Biochemist: The target is a YgjP-like metallopeptidase domain-containing protein: MHVHQKTSLKNRLKVLENYYRQVLREKIQTYINQYEKILNKSIQGFKIQKMKRIWGSCNIAKRALLFNLELAKAPSEGIEYVVVHELLHLKTRHHNEYLRDLLSLYLPNWQRAKASLKETYLERS

The starting nanobody, numbered sequentially rather than by an antibody scheme, is: QVQLVESGGGVVQPGRSLRLSCAASGFTSDDLAMGWYRQAPGKQRELVASIIILVDRTNYADSVKGRFTISRDNSKNTMYLQMNSLKPEDTAVYYCARSVLLYYSGGELKLYWGQGTQVTVSS

Structural biologist: All the structures and binding outcomes here are computed predictions, not measurements.

Biochemist: What does G35L do to binding?

Structural biologist: Decline, and a large predicted one. Gly35 in CDR1 only grazes target Leu105, and with leucine the model cannot place the binder reliably. There is probably no room for a bulky side chain. The starting design remains the parent.

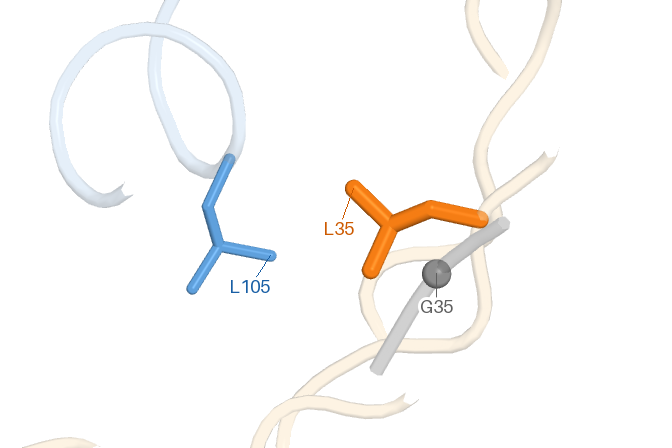
G35L beside target Leu105, with the old residue gray, the new orange and the target blue. Here and below, any dashes link polar atoms that lie close in one sampled model; the discussion ignores those that don't recur across predictions.

Biochemist: Does the mutant with L32V, R57L and S99H gain affinity?

Structural biologist: No, predicted affinity is about unchanged, so the parent stays. In CDR3, His99 keeps serine's hydrogen bond to target Tyr106 and adds packing against Leu102 and Leu105. CDR1's residue 32 trades target Leu39 for Ile38 and Tyr106, while CDR2's residue 57 loses its faint contacts. Backbone hydrogen bonds form at target Asn109 and break at Lys91 and Tyr98, so gains and losses may cancel.

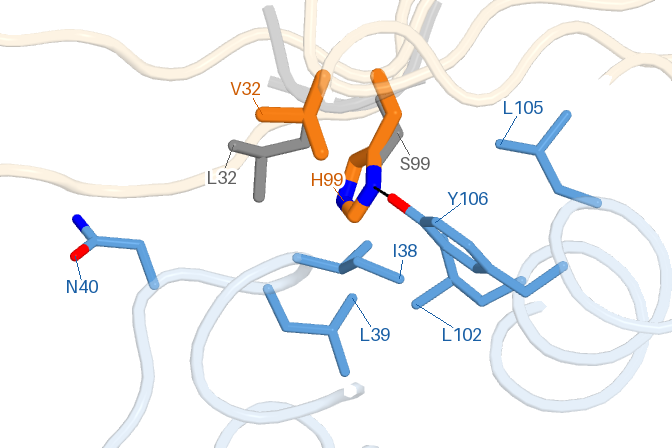
S99H and L32V with target Ile38, Leu39, Leu102, Leu105 and Tyr106.

Biochemist: Does S99H alone raise, lower or preserve binding?

Structural biologist: It raises predicted binding, and this mutant becomes the parent. Histidine still hydrogen-bonds to target Tyr106 and also reaches Leu102. Its ring seems to fill space against this helix while keeping a polar partner for the tyrosine.

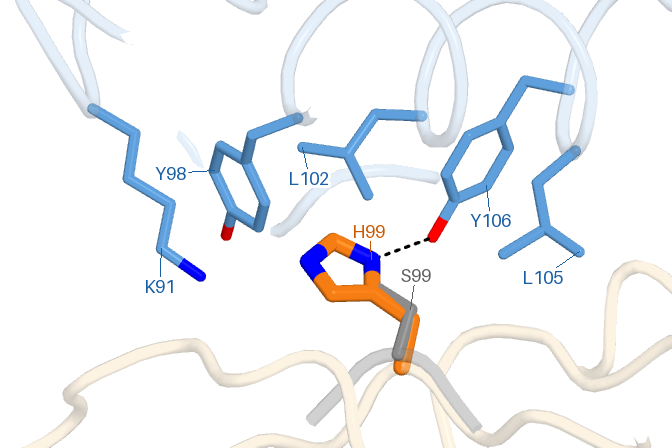
S99H with target Leu102, Leu105 and Tyr106.

Biochemist: Explain what M34A, L109D and K110Y do together.

Structural biologist: They enhance modelled binding, and all three carry forward. In CDR3, Leu109 rests against target Lys91, whereas aspartate forms salt bridges with Lys41 and Lys91 and a hydrogen bond to Tyr98. Binder Ala34 and Tyr110 only brush the target. Charge complementarity is a plausible reason, though this mutant doesn't isolate it.

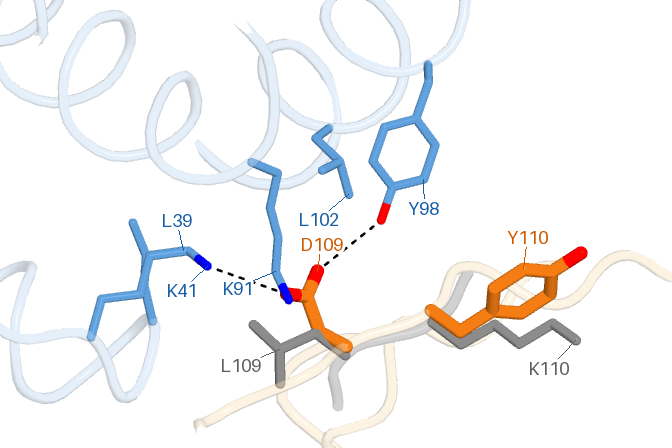
L109D and K110Y with target Lys41, Lys91 and Tyr98.

Biochemist: Sum up the effect of A33L, H99L and E108T.

Structural biologist: A steep predicted decline, with no dependable binding geometry. The parent's Ala33 and His99 both sit against target Leu105 and Tyr106, while its Glu108 hardly reaches target Lys91. Crowding at 33 or losing histidine's hydrogen bond could be responsible.

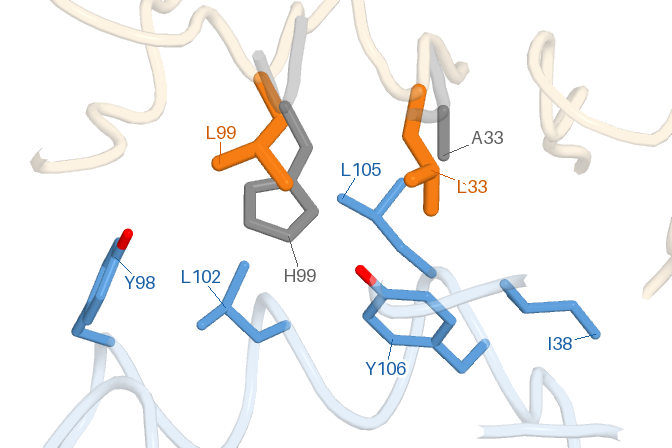
H99L and A33L with target Leu102, Leu105 and Tyr106.

Biochemist: Do T58K, H99A and D109L bring an affinity gain?

Structural biologist: No, computed affinity falls sharply. Binder Ala99 scarcely reaches the helix that histidine covers, and binder Leu109 gives up both salt bridges, despite making backbone hydrogen bonds. Both losses probably matter. CDR2's residue 58 has no lasting contact either way.

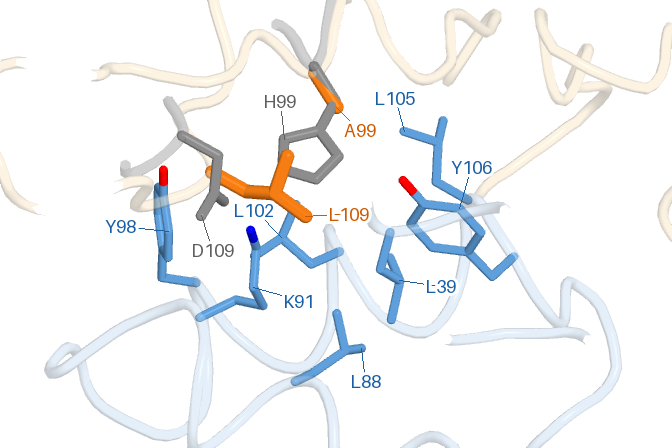
D109L and H99A with target Lys91, Tyr98, Leu102 and Tyr106.

Biochemist: Is binding raised, lowered or preserved by L32V alone?

Structural biologist: Lowered, in the prediction. Binder Leu32 lightly touches target Ile38, Leu39, Asn40 and Tyr106, while the shorter valine settles against Tyr106. Those contacts don't clearly explain the loss.

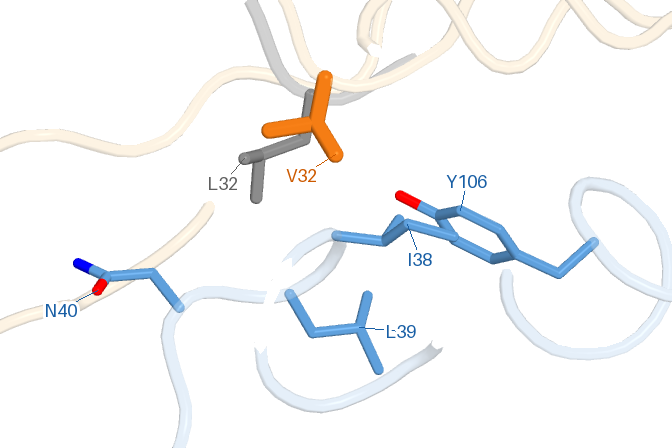
L32V with target Ile38, Leu39, Asn40 and Tyr106.

Biochemist: What do A34W, L101Y and Y110V do to binding?

Structural biologist: They leave predicted binding about unchanged and aren't kept. Binder residues 34 and 110 stay marginal, and CDR3's Tyr101 lies against target Asn40 as leucine does. The salt bridge to target Lys91 disappears without an evident net cost.

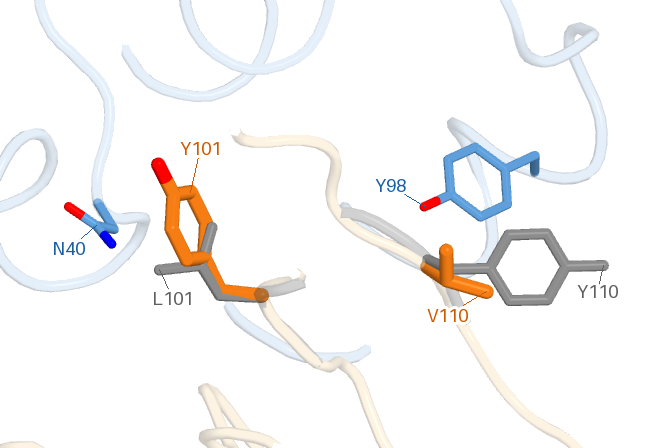
L101Y and Y110V with target Asn40 and Tyr98.

Biochemist: Give me a brief verdict on D109L alone.

Structural biologist: A predicted decline. Leucine only skims the surface, losing the salt bridges to target Lys41 and Lys91 and the hydrogen bond to Tyr98. This isolates a contribution from the binder's aspartate, whose carboxylate apparently suits that polar, positively charged patch.

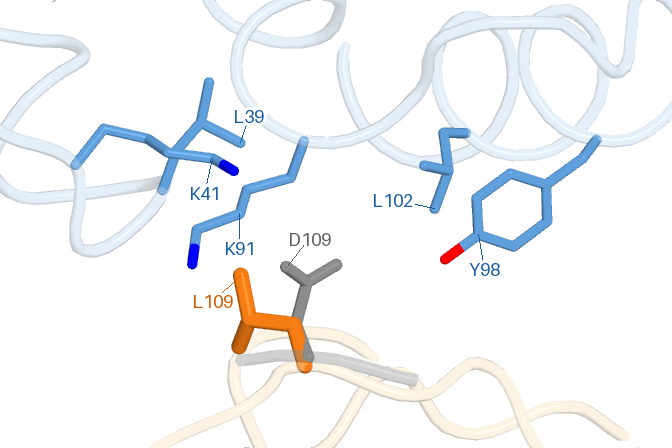
D109L with target Lys41, Lys91 and Tyr98.

Biochemist: Does combining A34W, S50I and H99I improve affinity?

Structural biologist: No, expected affinity drops greatly, and no convincing complex emerges. The parent's Ser50, in CDR2, hydrogen-bonds to the backbone of target Leu105, and its His99 to target Tyr106. Isoleucine side chains can do neither. Binder Trp34 is tolerated in an earlier mutant, making it a less likely cause.

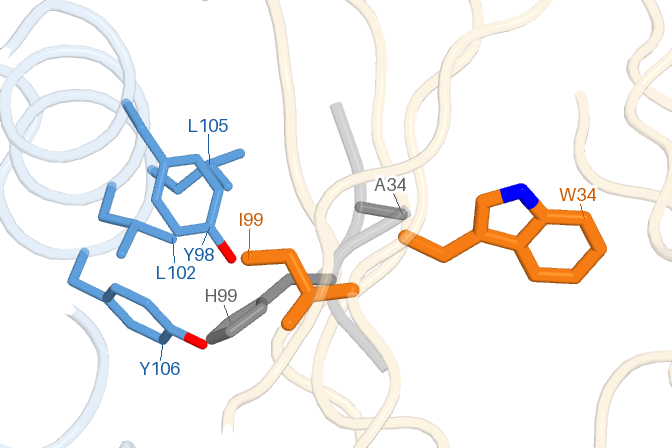
H99I and A34W with target Leu102, Leu105 and Tyr106.

Biochemist: Do H99L, L101R and D109L raise, lower or preserve binding?

Structural biologist: They lower predicted binding a great deal. Binder Leu99 covers the same residues as histidine but lacks the hydrogen bond to target Tyr106. Binder Leu109 forfeits the salt bridges, while Arg101 still meets target Asn40. Hydrophobic packing seems a poor substitute for those polar contacts.

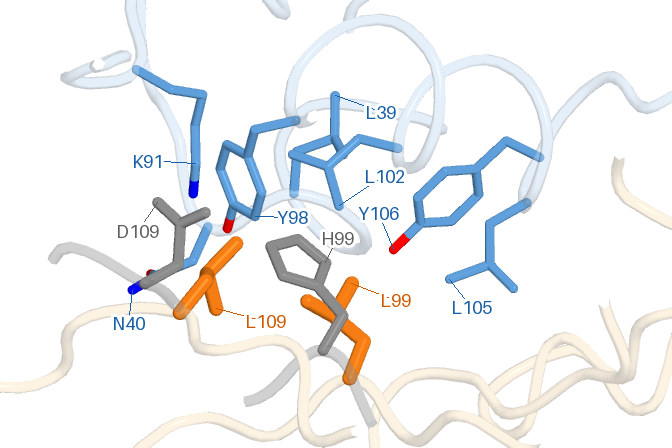
H99L and D109L with target Lys91, Leu102, Leu105 and Tyr106.

Biochemist: Explain how I52L affects binding.

Structural biologist: It leaves modelled binding essentially unchanged, so the parent stands. Either isomer at this CDR2 position nestles against target Ile38 and Tyr106. Elsewhere, binder Leu54 moves from target Lys37 to Asn40, and the salt bridge to Lys41 goes as contacts with Lys91 grow.

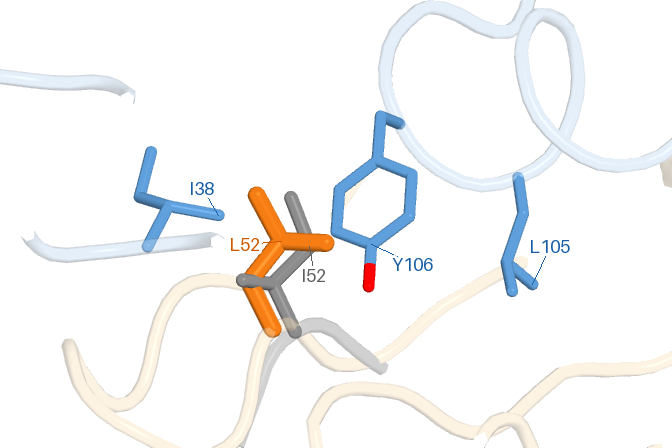
I52L with target Ile38, Leu105 and Tyr106.

Biochemist: What follows from I52L, N59L and Y103R?

Structural biologist: Improvement, as predicted binding goes, making this the parent. In CDR2, Leu59 keeps asparagine's contact with target Pro108 and adds Tyr106, while framework Tyr60 and Asp62 engage target Asn109. Binder Leu52 is neutral alone and Arg103 has no stable contact, so Leu59's wider hydrophobic coverage is a plausible, though unisolated, explanation.

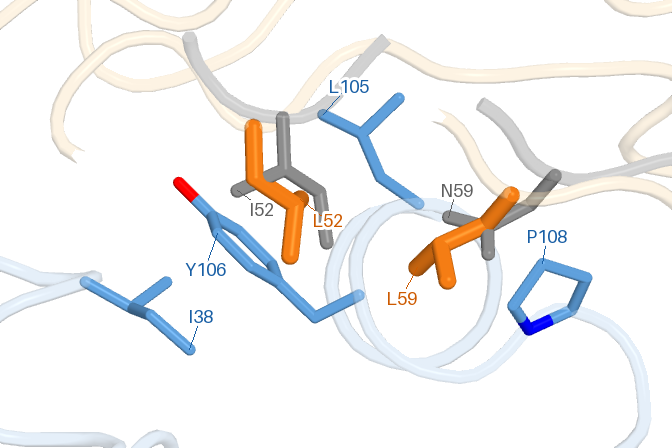
I52L and N59L with target Ile38, Tyr106 and Pro108.

Biochemist: Is there an affinity gain from L54F, D109N and L111E?

Structural biologist: No, predicted affinity is much reduced, and the binder's placement becomes uncertain. In the parent's CDR3, Leu111 lies against target Tyr98 and Leu102, where glutamate would probably bury a charge. The other replacements remove a negative charge beside target Lys91 and add bulk beside Asn40, so the cause may be shared.

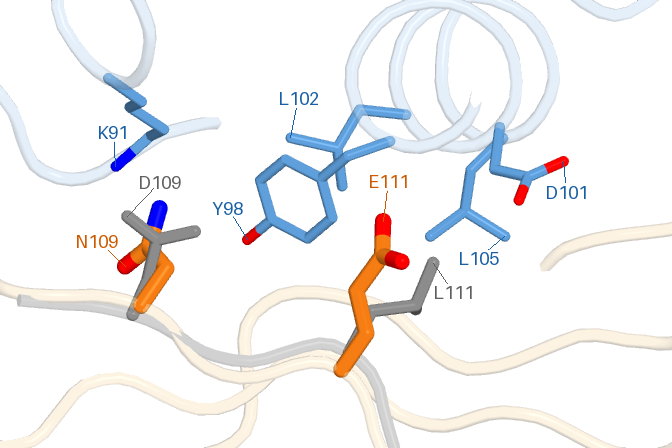
D109N and L111E laid onto the parent's pose, with target Lys91, Tyr98 and Leu102.

Biochemist: Which way do L59N, H99Y and D109V move binding, if at all?

Structural biologist: Far down, in the model, and the binder shifts. Its Tyr99 loses target Tyr106 and lies along Tyr98, Asp101, Leu102 and Leu105. Its Val109 leaves target Lys91 for Thr92 and Leu99, and its Asn59 merely grazes target Leu105. Binder Ala33 and Tyr37 also lose contacts, suggesting a disrupted central fit.

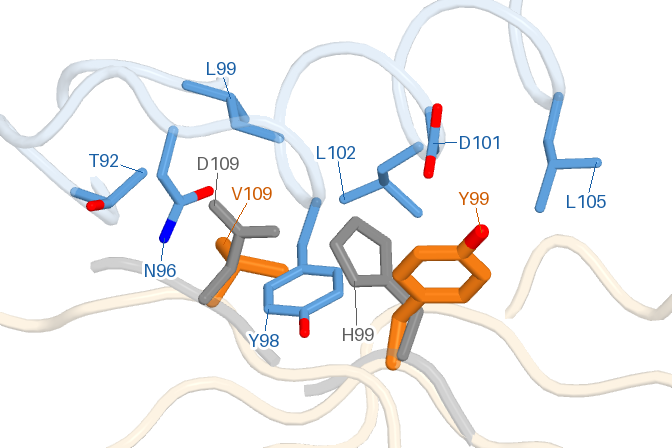
H99Y and D109V with target Thr92, Tyr98, Asp101 and Leu102, the parent laid onto the new pose.

Biochemist: What does L111Y do to binding?

Structural biologist: It impairs predicted binding. Tyrosine retains target Tyr98 and Leu102 and adds Asp101, but binder Tyr60 and Asp62 lose backbone hydrogen bonds to target Asn109. The larger ring may tilt the binder away from that loop.

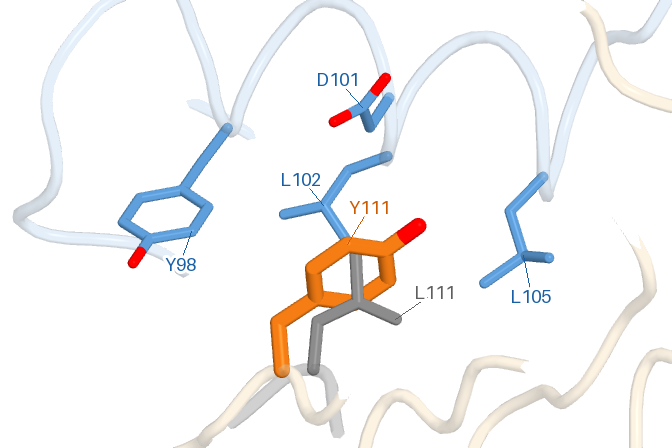
L111Y with target Tyr98, Asp101 and Leu102.

Biochemist: Briefly, what is the consequence of L54W?

Structural biologist: A computed decline. CDR2's Leu54 fits against Asn40 in a target loop, whereas tryptophan makes only glancing contact with Lys37, Ile38 and Asn40. It may be too large to settle there.

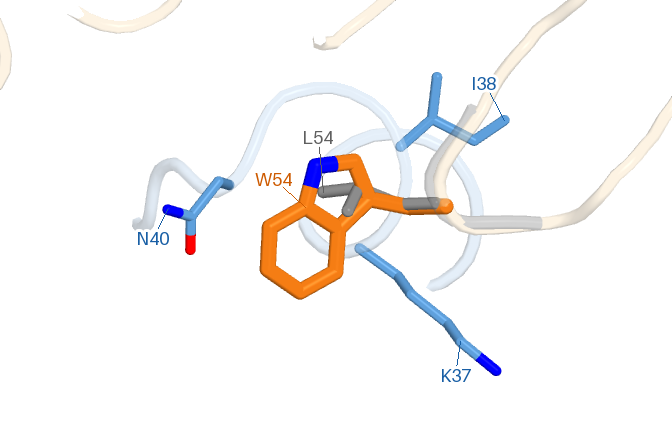
L54W with target Lys37, Ile38 and Asn40.

Biochemist: Do A33V, L52I and D109E increase affinity?

Structural biologist: No, they reduce predicted affinity. Binder Glu109 gains a salt bridge to target Lys91 but loses the hydrogen bonds to Tyr98. Binder residues 33 and 52 keep their partners, yet its His99 and Val55 lose packing against target Tyr106 and Ile38, respectively. Either the longer acid or a disturbed central fit could explain it.

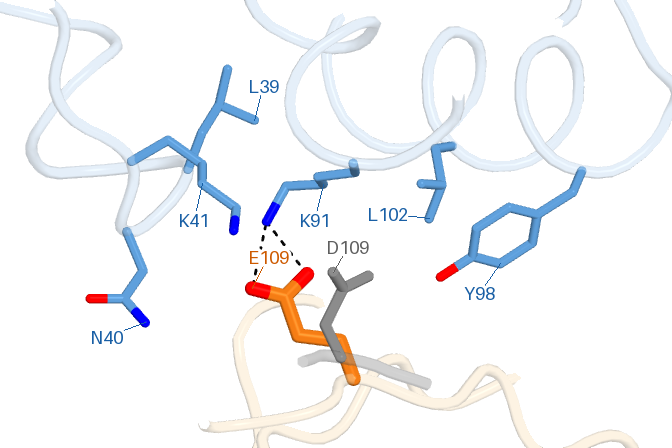
D109E with target Lys41, Lys91 and Tyr98.

Biochemist: Which design is best overall?

Structural biologist: The one carrying M34A, I52L, N59L, S99H, Y103R, L109D and K110Y. It has a confidently modelled interface and is predicted to bind far better than the start: QVQLVESGGGVVQPGRSLRLSCAASGFTSDDLAAGWYRQAPGKQRELVASILILVDRTLYADSVKGRFTISRDNSKNTMYLQMNSLKPEDTAVYYCARHVLLRYSGGEDYLYWGQGTQVTVSS

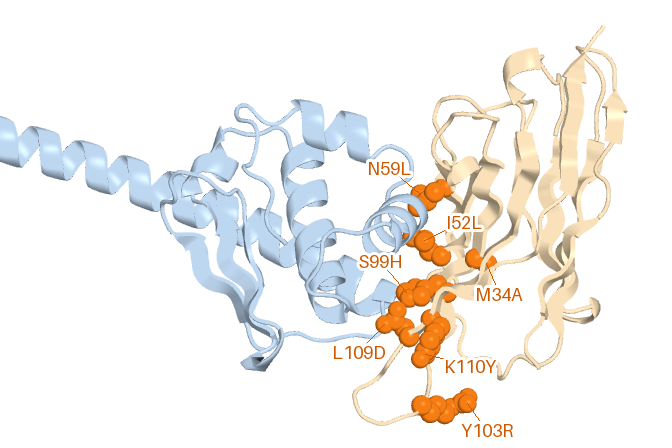
The final complex, target pale blue and binder pale orange, with side chains that differ from the start as orange spheres.

Biochemist: What does this target want from a binder?

Structural biologist: The predictions favor snug hydrophobic cover over target Ile38, Leu102, Leu105, Tyr106 and Pro108, supplied by binder Ala33, Leu47, Leu52, Val55, Leu59 and Leu111. Polar contacts surround it: binder Tyr37 and Arg45 hold target Asp101, binder Ser50 bonds to the backbone of target Leu105, and binder Asp62 meets target Asn109 and Arg112.

The clearest preferences in the binder are histidine at 99, which both packs and hydrogen-bonds, and aspartate at 109, a short acid beside target Lys91 and Tyr98. Binder position 52 accepts leucine or isoleucine, and 34, 101 and 110 appear tolerant.

The predictions also favor keeping the binder's Gly35 and Leu32 and avoiding large aromatics at 54 and 111. Less certainly, since the evidence comes from combined replacements, they disfavor extra bulk at 33 or 50 and a negative charge at 111.